# An antibody interface on HU-beta

The binder covered a surface of the bacterial DNA-binding protein HU-beta where β-strands and a proline-glycine turn lay beside a helix. This surface offered nonpolar side chains and exposed backbone, along with several lysines and glutamates.

Target sequence: MNKSELIEAIANGSGVTKADASRVLDTFMTTVTDALRSGDQVVLPGFGSFSTGNRSARTGRNPQTGETIEIKASRVAKFKAGKSLKEAVQEA

Starting antibody Fv: VH: QVQLVQSGAEMKKPGSSVKVSCKASGGTISDHELDWVRQAPGQGLEWMGGIAPVIRYIKYAEKFQGRLTITADRATNTAYMELSSLRFEDTAIYYCAREAVTDIGDVGFAYWGQGTLVTVSS VL: DIVMTQSPLSLPVTPGEPASISCRSNQSLLDDDGDTDLNWYLQRPGQSPQVLIYFASNRFPGVPDRFSGSGSGTDFTLKISRVEAEDVGVYYCMQDPTPQITFGPGTKVDIK

Structure prediction before any mutation:
């Protein structure tokens, strides 16, 4: 399912126009992005949550030179599925 | 503050059905998993089934599959259970319970209704 | 199916003294997120159950700090550091790492 197909499914299921569904979906994506950039999370009860995780700083080795290098800490965006969603996808 | 208010006590005959309601306030029924748990006189807690309305997911304990139906009505903010083909051993207090969501995960059965006594007798 | 057992089934207590309740499962309660899906509930006489502990060791908001949970895998313990009169009731453990949720048989805590 691509974005256009998702917009059509949302419009049909909610009784709104495709234009309205498209604007809502785009706003959802930008709102989630802005929340995560500010260190907040987006929680959708019964479904899952969007948050940031961290990769720790660590040391490694350049495989070509053998020199020690620093691998910097980073943030990662993640989705954590809620329990009900995880269970639902196990049932065919 | 989340509150779950259940329908009143029922007197039923064997072979009939009972429908128990659970009305939520302080939250939207469709946003959370809601489960049904029963307790026969002098006995422990027995999970019956649950519903996650927004994703349209319903699960039943194997024991009740085929005679238990769980539904939710978003317009009235009310969940229901219906148990058919009642037997004497179905005499119990029936509870609805809703999850809470915390920053570390979901907590099942965090909020409980007051219970509904269903008595099955001839 | 996951079978839950509790011991003791009946626990007479003296106020001010500690109490300990054991819960065991026949399968690990560790889920795929690395969380241990074991909760503890208290049902006081004539009342609906209330949650005390979730994910084996986290107190639910408003639960006094005299309650603590511990354990992992298949063996779990609820401790009350100093029993108070209002702690009387039946304590249940519960598992839900699978869709089929089950409760332990309960431990009845009474004043001696």
């Amino acid at each position: 399912m691509n974005k256009s197909e998702l917009i059509e499914a949302i419009a049909n299921g909610s009784g709104v126009t495709k234009a309205d569904a498209s604007r809502v979906l785009d706003t959802f994506m930008t709102t989630v992005t802005d929340a995560l950039r500010s260190g907040d999370q987006v929680v959708l009860p019964g479904f899952g949550s969007f948050s940031t995780g961290n990769r720790s700083a660590r040391t490694g080795r350049n495989p070509q030179t053998g020199e020690t290098i620093e691998i910097k800490a980073s943030r990662v965006a993640k989705f954590k599925a809620g329990k009900s969603l995880k269970e639902a996808v196990q049932e065919a | 503050q989340v509150q779950l208010v259940q329908s009143g006590a029922e007197m039923k005959k064997p072979g009939s059905s009972v429908k128990v309601s659970c009305k939520a306030s302080g939250g939207t029924i469709s946003d959370h998993e809601l489960d049904w748990v029963r307790q026969a006189p002098g006995q422990g807690l027995e999970w019956m089934g649950g519903i996650a309305p927004v994703i349209r997911y319903i699960k039943y304990a194997e024991k009740f599959q085929g005679r238990l139906t769980i539904t939710a009505d978003r317009a009235t903010n009310t969940a229901y259970m219906e148990l058919s083909s009642l037997r004497f051993e179905d005499t119990a207090i029936y509870y609805c319970a809703r999850e809470a969501v915390t920053d570390i995960g979901d907590v099942g059965f965090a909020y409980w209704g007051q219970g509904t006594l269903v008595t099955v007798s001839s | 199916d996951i079978v839950m057992t509790q011991s003791p089934l009946s626990l007479p207590v003296t106020p001010g003294e500690p109490a300990s309740i054991s819960c065991r499962s026949n399968q690990s309660l560790l889920d795929d997120d690395g969380d241990t899906d074991l909760n503890w509930y208290l049902q006081r006489p004539g009342q609906s159950p209330q949650v005390l502990i979730y994910f084996a060791s986290n107190r639910f908001p408003g639960v006094p700090d005299r309650f603590s949970g511990s354990g992992s895998g298949t063996d779990f313990t609820l401790k009350i550091s100093r029993v108070e009169a209002e702690d009387v009731g039946v304590y249940y453990c519960m598992q839900d790492p699978t869709p089929q949720i089950t409760f332990g048989p309960g431990t009845k805590v009474d004043i001696k």

Binder residues carry H: or L: for the heavy or light chain and are numbered sequentially along each chain, while unprefixed residues belong to the target. All structures and outcomes were computational predictions, with nothing measured experimentally. Each candidate was made from, and compared with, the best design so far, called the reference.

## CDR-H2 and the helix

The first candidate carried H:D31S/I55L/Y57M/V101P. Originally, H:D31 made a backbone hydrogen bond with G46, H:I55 lay against S84 and L85, and H:V101 touched P45. H:Y57 stretched along S84, E87, A88 and E91, hydrogen-bonding to the last. The candidate scored below the reference. No reliable pose emerged, so the contacts could not explain the loss.

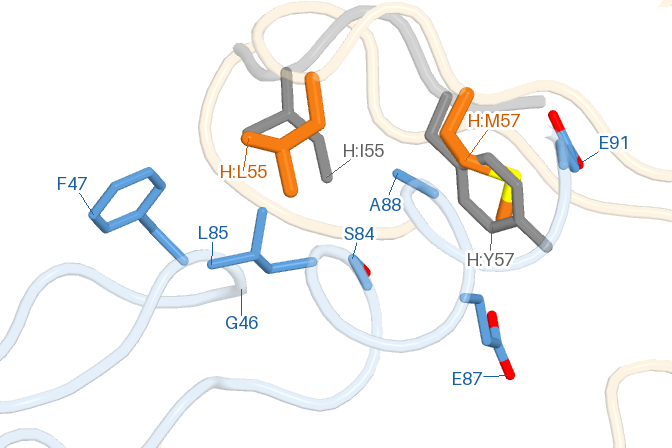
H:I55L/Y57M near F47, S84, L85 and E87, with old side chains gray, new ones orange and target residues blue. Each close-up shows one of several predicted models, with close polar atoms joined by dashes; a bond that most other predictions lack is treated as absent in the text.

H:Y57V with L:D33I replaced the same tyrosine and an aspartate that touched K80 and formed a salt bridge with K86. This also scored below the starting design, and its placement was uncertain. Losing a broad ring and a complementary charge was a plausible cause.

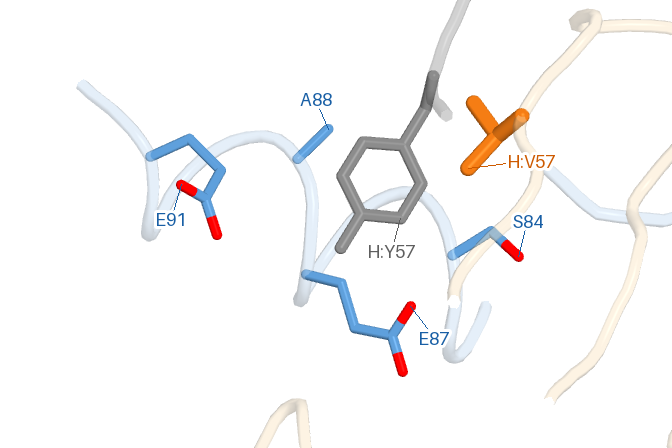
H:Y57V beside S84, E87, A88 and E91.

H:I55L/V101W changed the isoleucine against S84 and L85 and the valine on P45. The pair scored above the reference and replaced it. H:L55 additionally reached F47, H:W101 spread over V43, P45, G46, G48 and G82, and H:Y57 gained a hydrogen bond to E87. Glycines leave backbone accessible to a flat ring, which probably suited tryptophan, although neither mutation was tested alone.

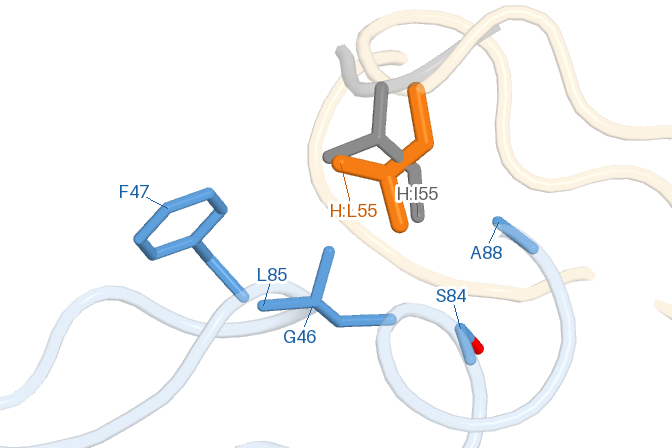
H:I55L among G46, F47, S84, L85 and A88.

## CDR-H3 and the turn

In H:L55N/W101N/D103L/D106Y, asparagines replaced the leucine on F47 and the helix and the tryptophan over the turn. H:D103 had only grazed Q41, and H:D106 had grazed G82 and K83. The candidate scored far below the reference and had no dependable pose. Small polar amides probably could not replace the lost nonpolar packing.

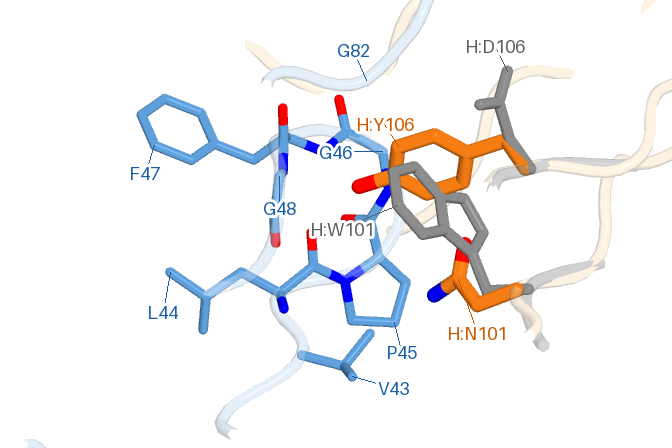
H:W101N/D106Y laid onto the reference pose, near V43, P45, G46 and G82.

Next, H:W101V/T102I/F109L with L:P99K altered the tryptophan on the turn, two heavy-chain residues without steady target contact, and a proline resting on E87. It scored far below the reference. The complex could not be modelled with confidence, but reduced coverage of the turn was a reasonable suspect.

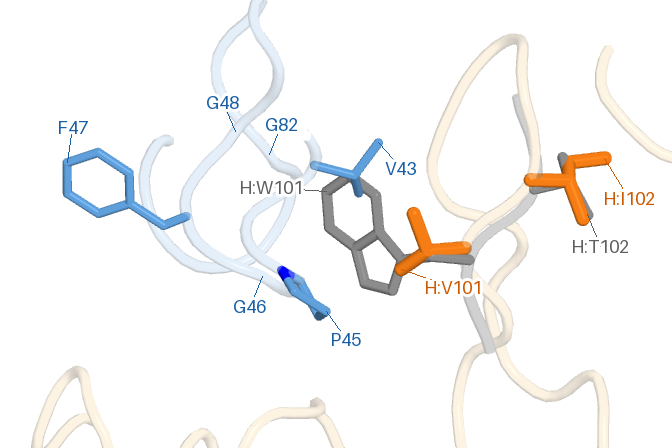
H:W101V/T102I beside V43, P45, G46, G48 and G82.

## CDR-L3 and the charges on the helix

H:S30I with L:D96S/P97V removed an aspartate that lay against K83 and made a backbone hydrogen bond to it. L:P97 had only brushed K83, and H:S30 had no lasting contact. Scoring above the reference, this candidate was carried forward. L:S96 still lay against K83, while H:I30 and L:V97 made no steady contacts, so the gain went unexplained.

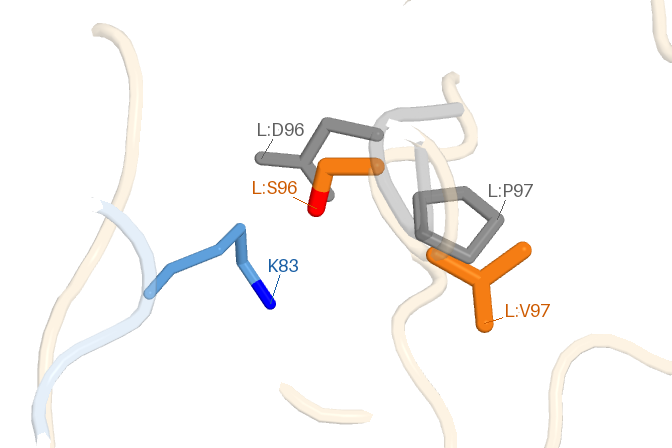
L:D96S/P97V next to K83.

H:I104M with L:T98A/P99K changed an isoleucine with a backbone hydrogen bond to K80, a threonine skimming E87 and the proline on E87. It scored about level with the reference and was not kept. H:M104 preserved the backbone bond and L:K99 gained a salt bridge with E91, but the bridges from L:D31 to K86 and L:D37 to K83 disappeared. Gains and losses may have cancelled.

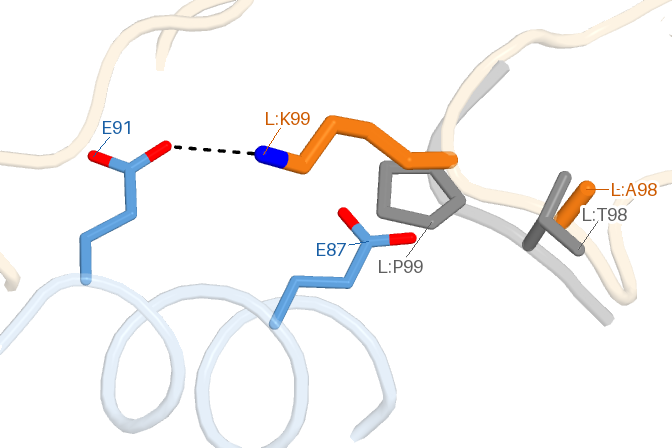
L:T98A/P99K near E87 and E91.

## The heavy-chain loops around the turn

H:D31N/H32Y/A52V came with L:D37E. In the reference, H:D31 lightly touched P45 and G46, H:H32 rested on P45, H:A52 grazed S84, and L:D37 paired with K83. The candidate scored above the reference and took its place.

H:N31 hydrogen-bonded to the backbone of P45 and, through its own backbone, to G46. H:Y32 and L:E37 kept their predecessors' contacts, while H:V52 remained marginal. K83 gained a salt bridge from H:D106 and exchanged packing with L:S96 for a hydrogen bond, though H:I104 lost its bond to K80. Unlike aspartate, asparagine can donate a side-chain hydrogen bond, which may have contributed at the turn.

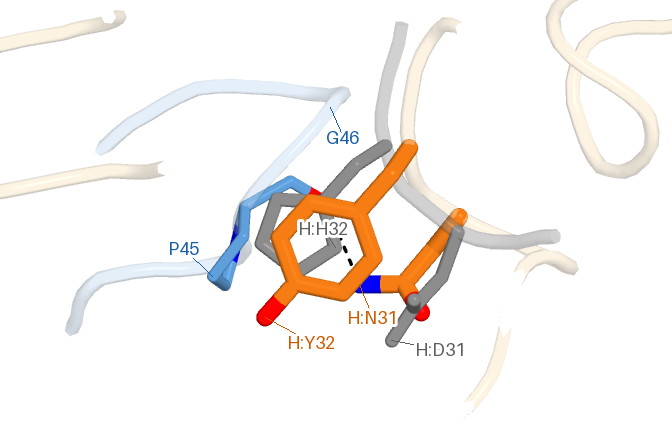
H:D31N/H32Y beside P45 and G46.

H:V52A/W101V with L:P99K/Q100L replaced the valine grazing G46 and S84, the tryptophan covering the turn, the proline on E87 and a glutamine without steady contact. The result scored far below the reference. H:V101 reached only P45, H:N31 lost its hydrogen bonds to the turn, and H:D106 lost its salt bridge. The bridge from L:K99 to E91 apparently could not compensate for a poorly covered turn.

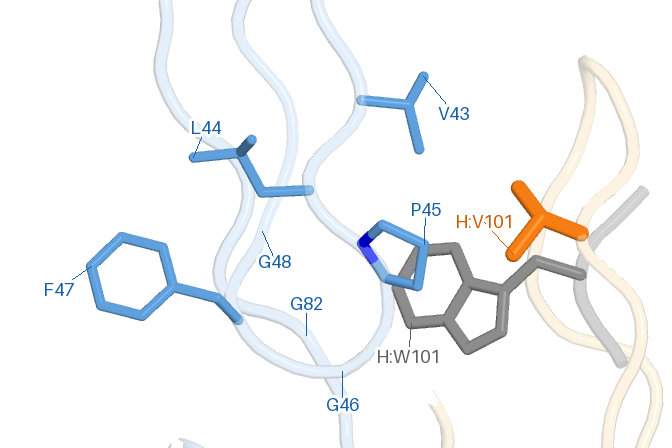
H:W101V near V43, P45, G46 and G82.

H:L55F/D106T with L:D33E/E37Y changed the leucine on S84 and L85, two acids paired with K83, and the aspartate contacting K80 and K86. This scored below the reference. H:F55 touched more of the target, adding G46, F47 and A88, and L:E33 still paired with K86. However, the bridges to K83 vanished, H:K59 sat near that like charge, and L:D32 lost its bridge to K86. Poorer charge pairing probably outweighed the extra packing.

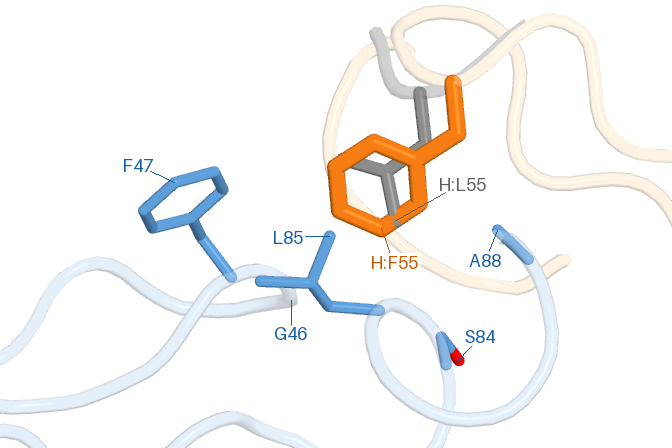
H:L55F among G46, F47, S84, L85 and A88.

H:Y32W/L55G/W101Q with L:P99Y exchanged the tyrosine on P45, the leucine on the helix, the tryptophan over the turn and the proline on E87. It scored far below the reference, with no trustworthy pose. Glycine and glutamine presumably left too little nonpolar surface against the target.

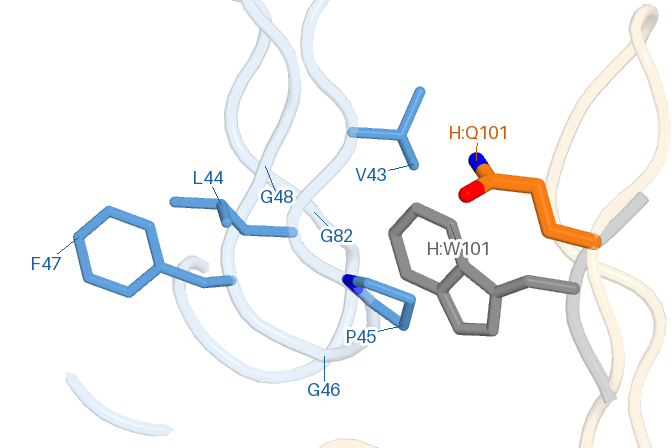
H:W101Q beside V43, P45, G46 and G82.

## CDR-H3 and the strands

H:D103G/I104M/G105M with L:P99K changed three consecutive residues that then lacked steady target contact, plus the proline on E87. This candidate scored above the reference and succeeded it. H:M104 lay across Q41, S49, S51 and K80, H:G103 brushed V43, and H:M105 found no stable partner. L:K99 bridged to E91, while H:D106 lost its bridge to K83.

H:I104M and L:P99K had appeared together earlier without a gain, so context seemed to matter. Moving the glycine within the loop may have let the flexible methionine reach the strands.

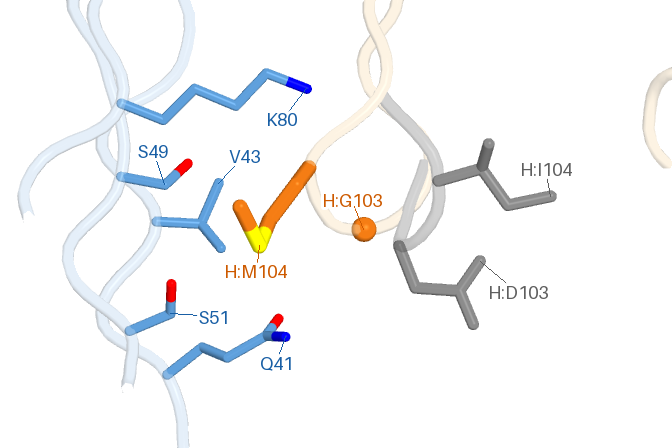
H:D103G/I104M near Q41, V43, S49, S51 and K80, with the old binder laid onto the new pose.

## CDR-H2 and the helix glutamates

H:Y57K/D106G with L:E37D replaced two acids that now only grazed K83, and the tyrosine that hydrogen-bonded to E87 while lying along E87, A88 and E91. The candidate scored below the reference. H:K57 formed a salt bridge with E87 and L:D37 with K83, but H:K57 did not pack against E91 and H:M104 lost S51. New charge pairs apparently did not repay the lost packing.

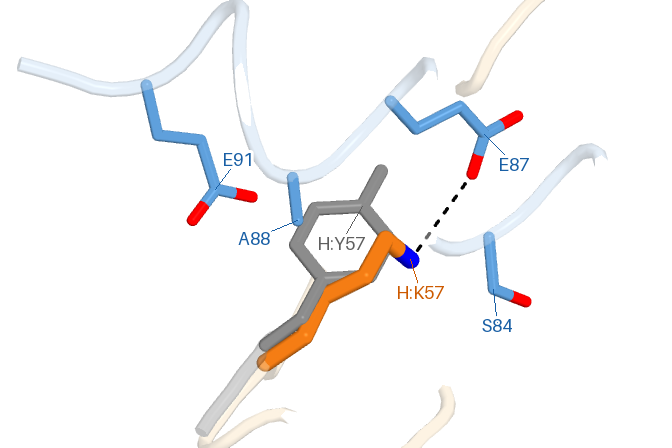
H:Y57K beside S84, E87, A88 and E91.

H:N31E/Y57W changed the asparagine bonded to the turn and the tyrosine bonded to E87. It too scored below the reference. H:W57 kept the helix packing and H:E31 kept the backbone bond with G46, but the hydrogen bonds to E87 and P45 were gone. Either loss could have mattered.

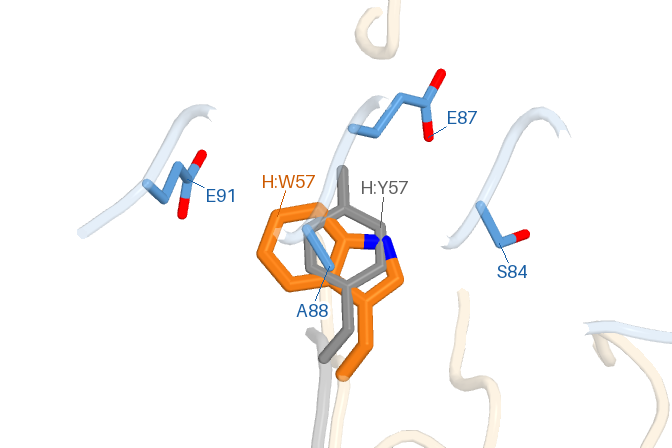
H:Y57W near S84, E87, A88 and E91.

H:Y32W/Y57R/E99A with L:D32T altered the tyrosines on P45 and the helix, a glutamate grazing G46, and an aspartate paired with K86. This combination scored far below the reference. H:R57 bridged to E87 and E91, and H:W32 stayed on P45, but L:T32 had no steady contact. H:N31 lost its bond to P45, H:W101 its packing there, and H:L55 its contact with L85. These scattered losses probably outweighed the new bridges.

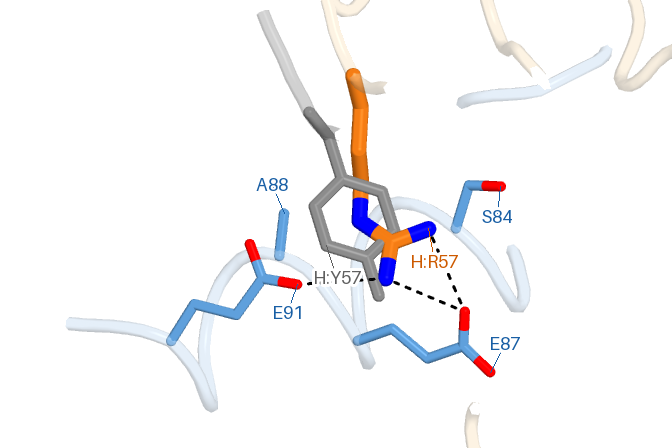
H:Y57R alongside S84, E87, A88 and E91.

## The whole interface

The best design came from the candidate carrying H:D103G/I104M/G105M with L:P99K. It also retained H:S30I/D31N/H32Y/A52V/I55L/V101W and L:D37E/D96S/P97V. It scored far above the start, with a confidently predicted interface.

Final sequence: VH: QVQLVQSGAEMKKPGSSVKVSCKASGGTIINYELDWVRQAPGQGLEWMGGIVPVLRYIKYAEKFQGRLTITADRATNTAYMELSSLRFEDTAIYYCAREAWTGMMDVGFAYWGQGTLVTVSS VL: DIVMTQSPLSLPVTPGEPASISCRSNQSLLDDDGDTELNWYLQRPGQSPQVLIYFASNRFPGVPDRFSGSGSGTDFTLKISRVEAEDVGVYYCMQSVTKQITFGPGTKVDIK

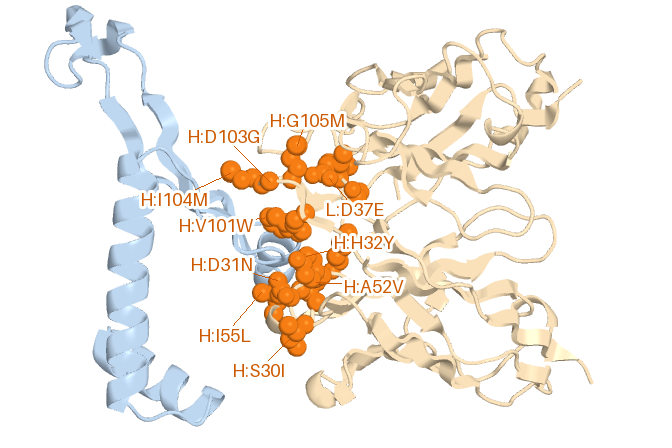
The final complex, with the target pale blue, the binder pale orange and side chains differing from the start as orange spheres.

At the turn, the predictions favored a broad aromatic at H:W101, a hydrogen-bonding amide at H:N31 and a ring against P45 at H:Y32. Along the helix, they favored nonpolar H:L55 and the combined ring and hydroxyl of H:Y57, with H:E33 bonded to S84. On the strands, flexible H:M104 fitted once its surroundings had changed.

Complementary charges surrounded this packing: acidic L:D32, L:D33 and L:D35 faced K80 and K86, while basic H:K59 and L:K99 faced E87 and E91.

Because mutations always came in groups, these preferences remained inferences. The predictions argued against shrinking H:W101, replacing H:Y57, making H:L55 tiny or polar, or removing the CDR-L1 acids. An added salt bridge or a larger ring did not rescue candidates that gave up those features.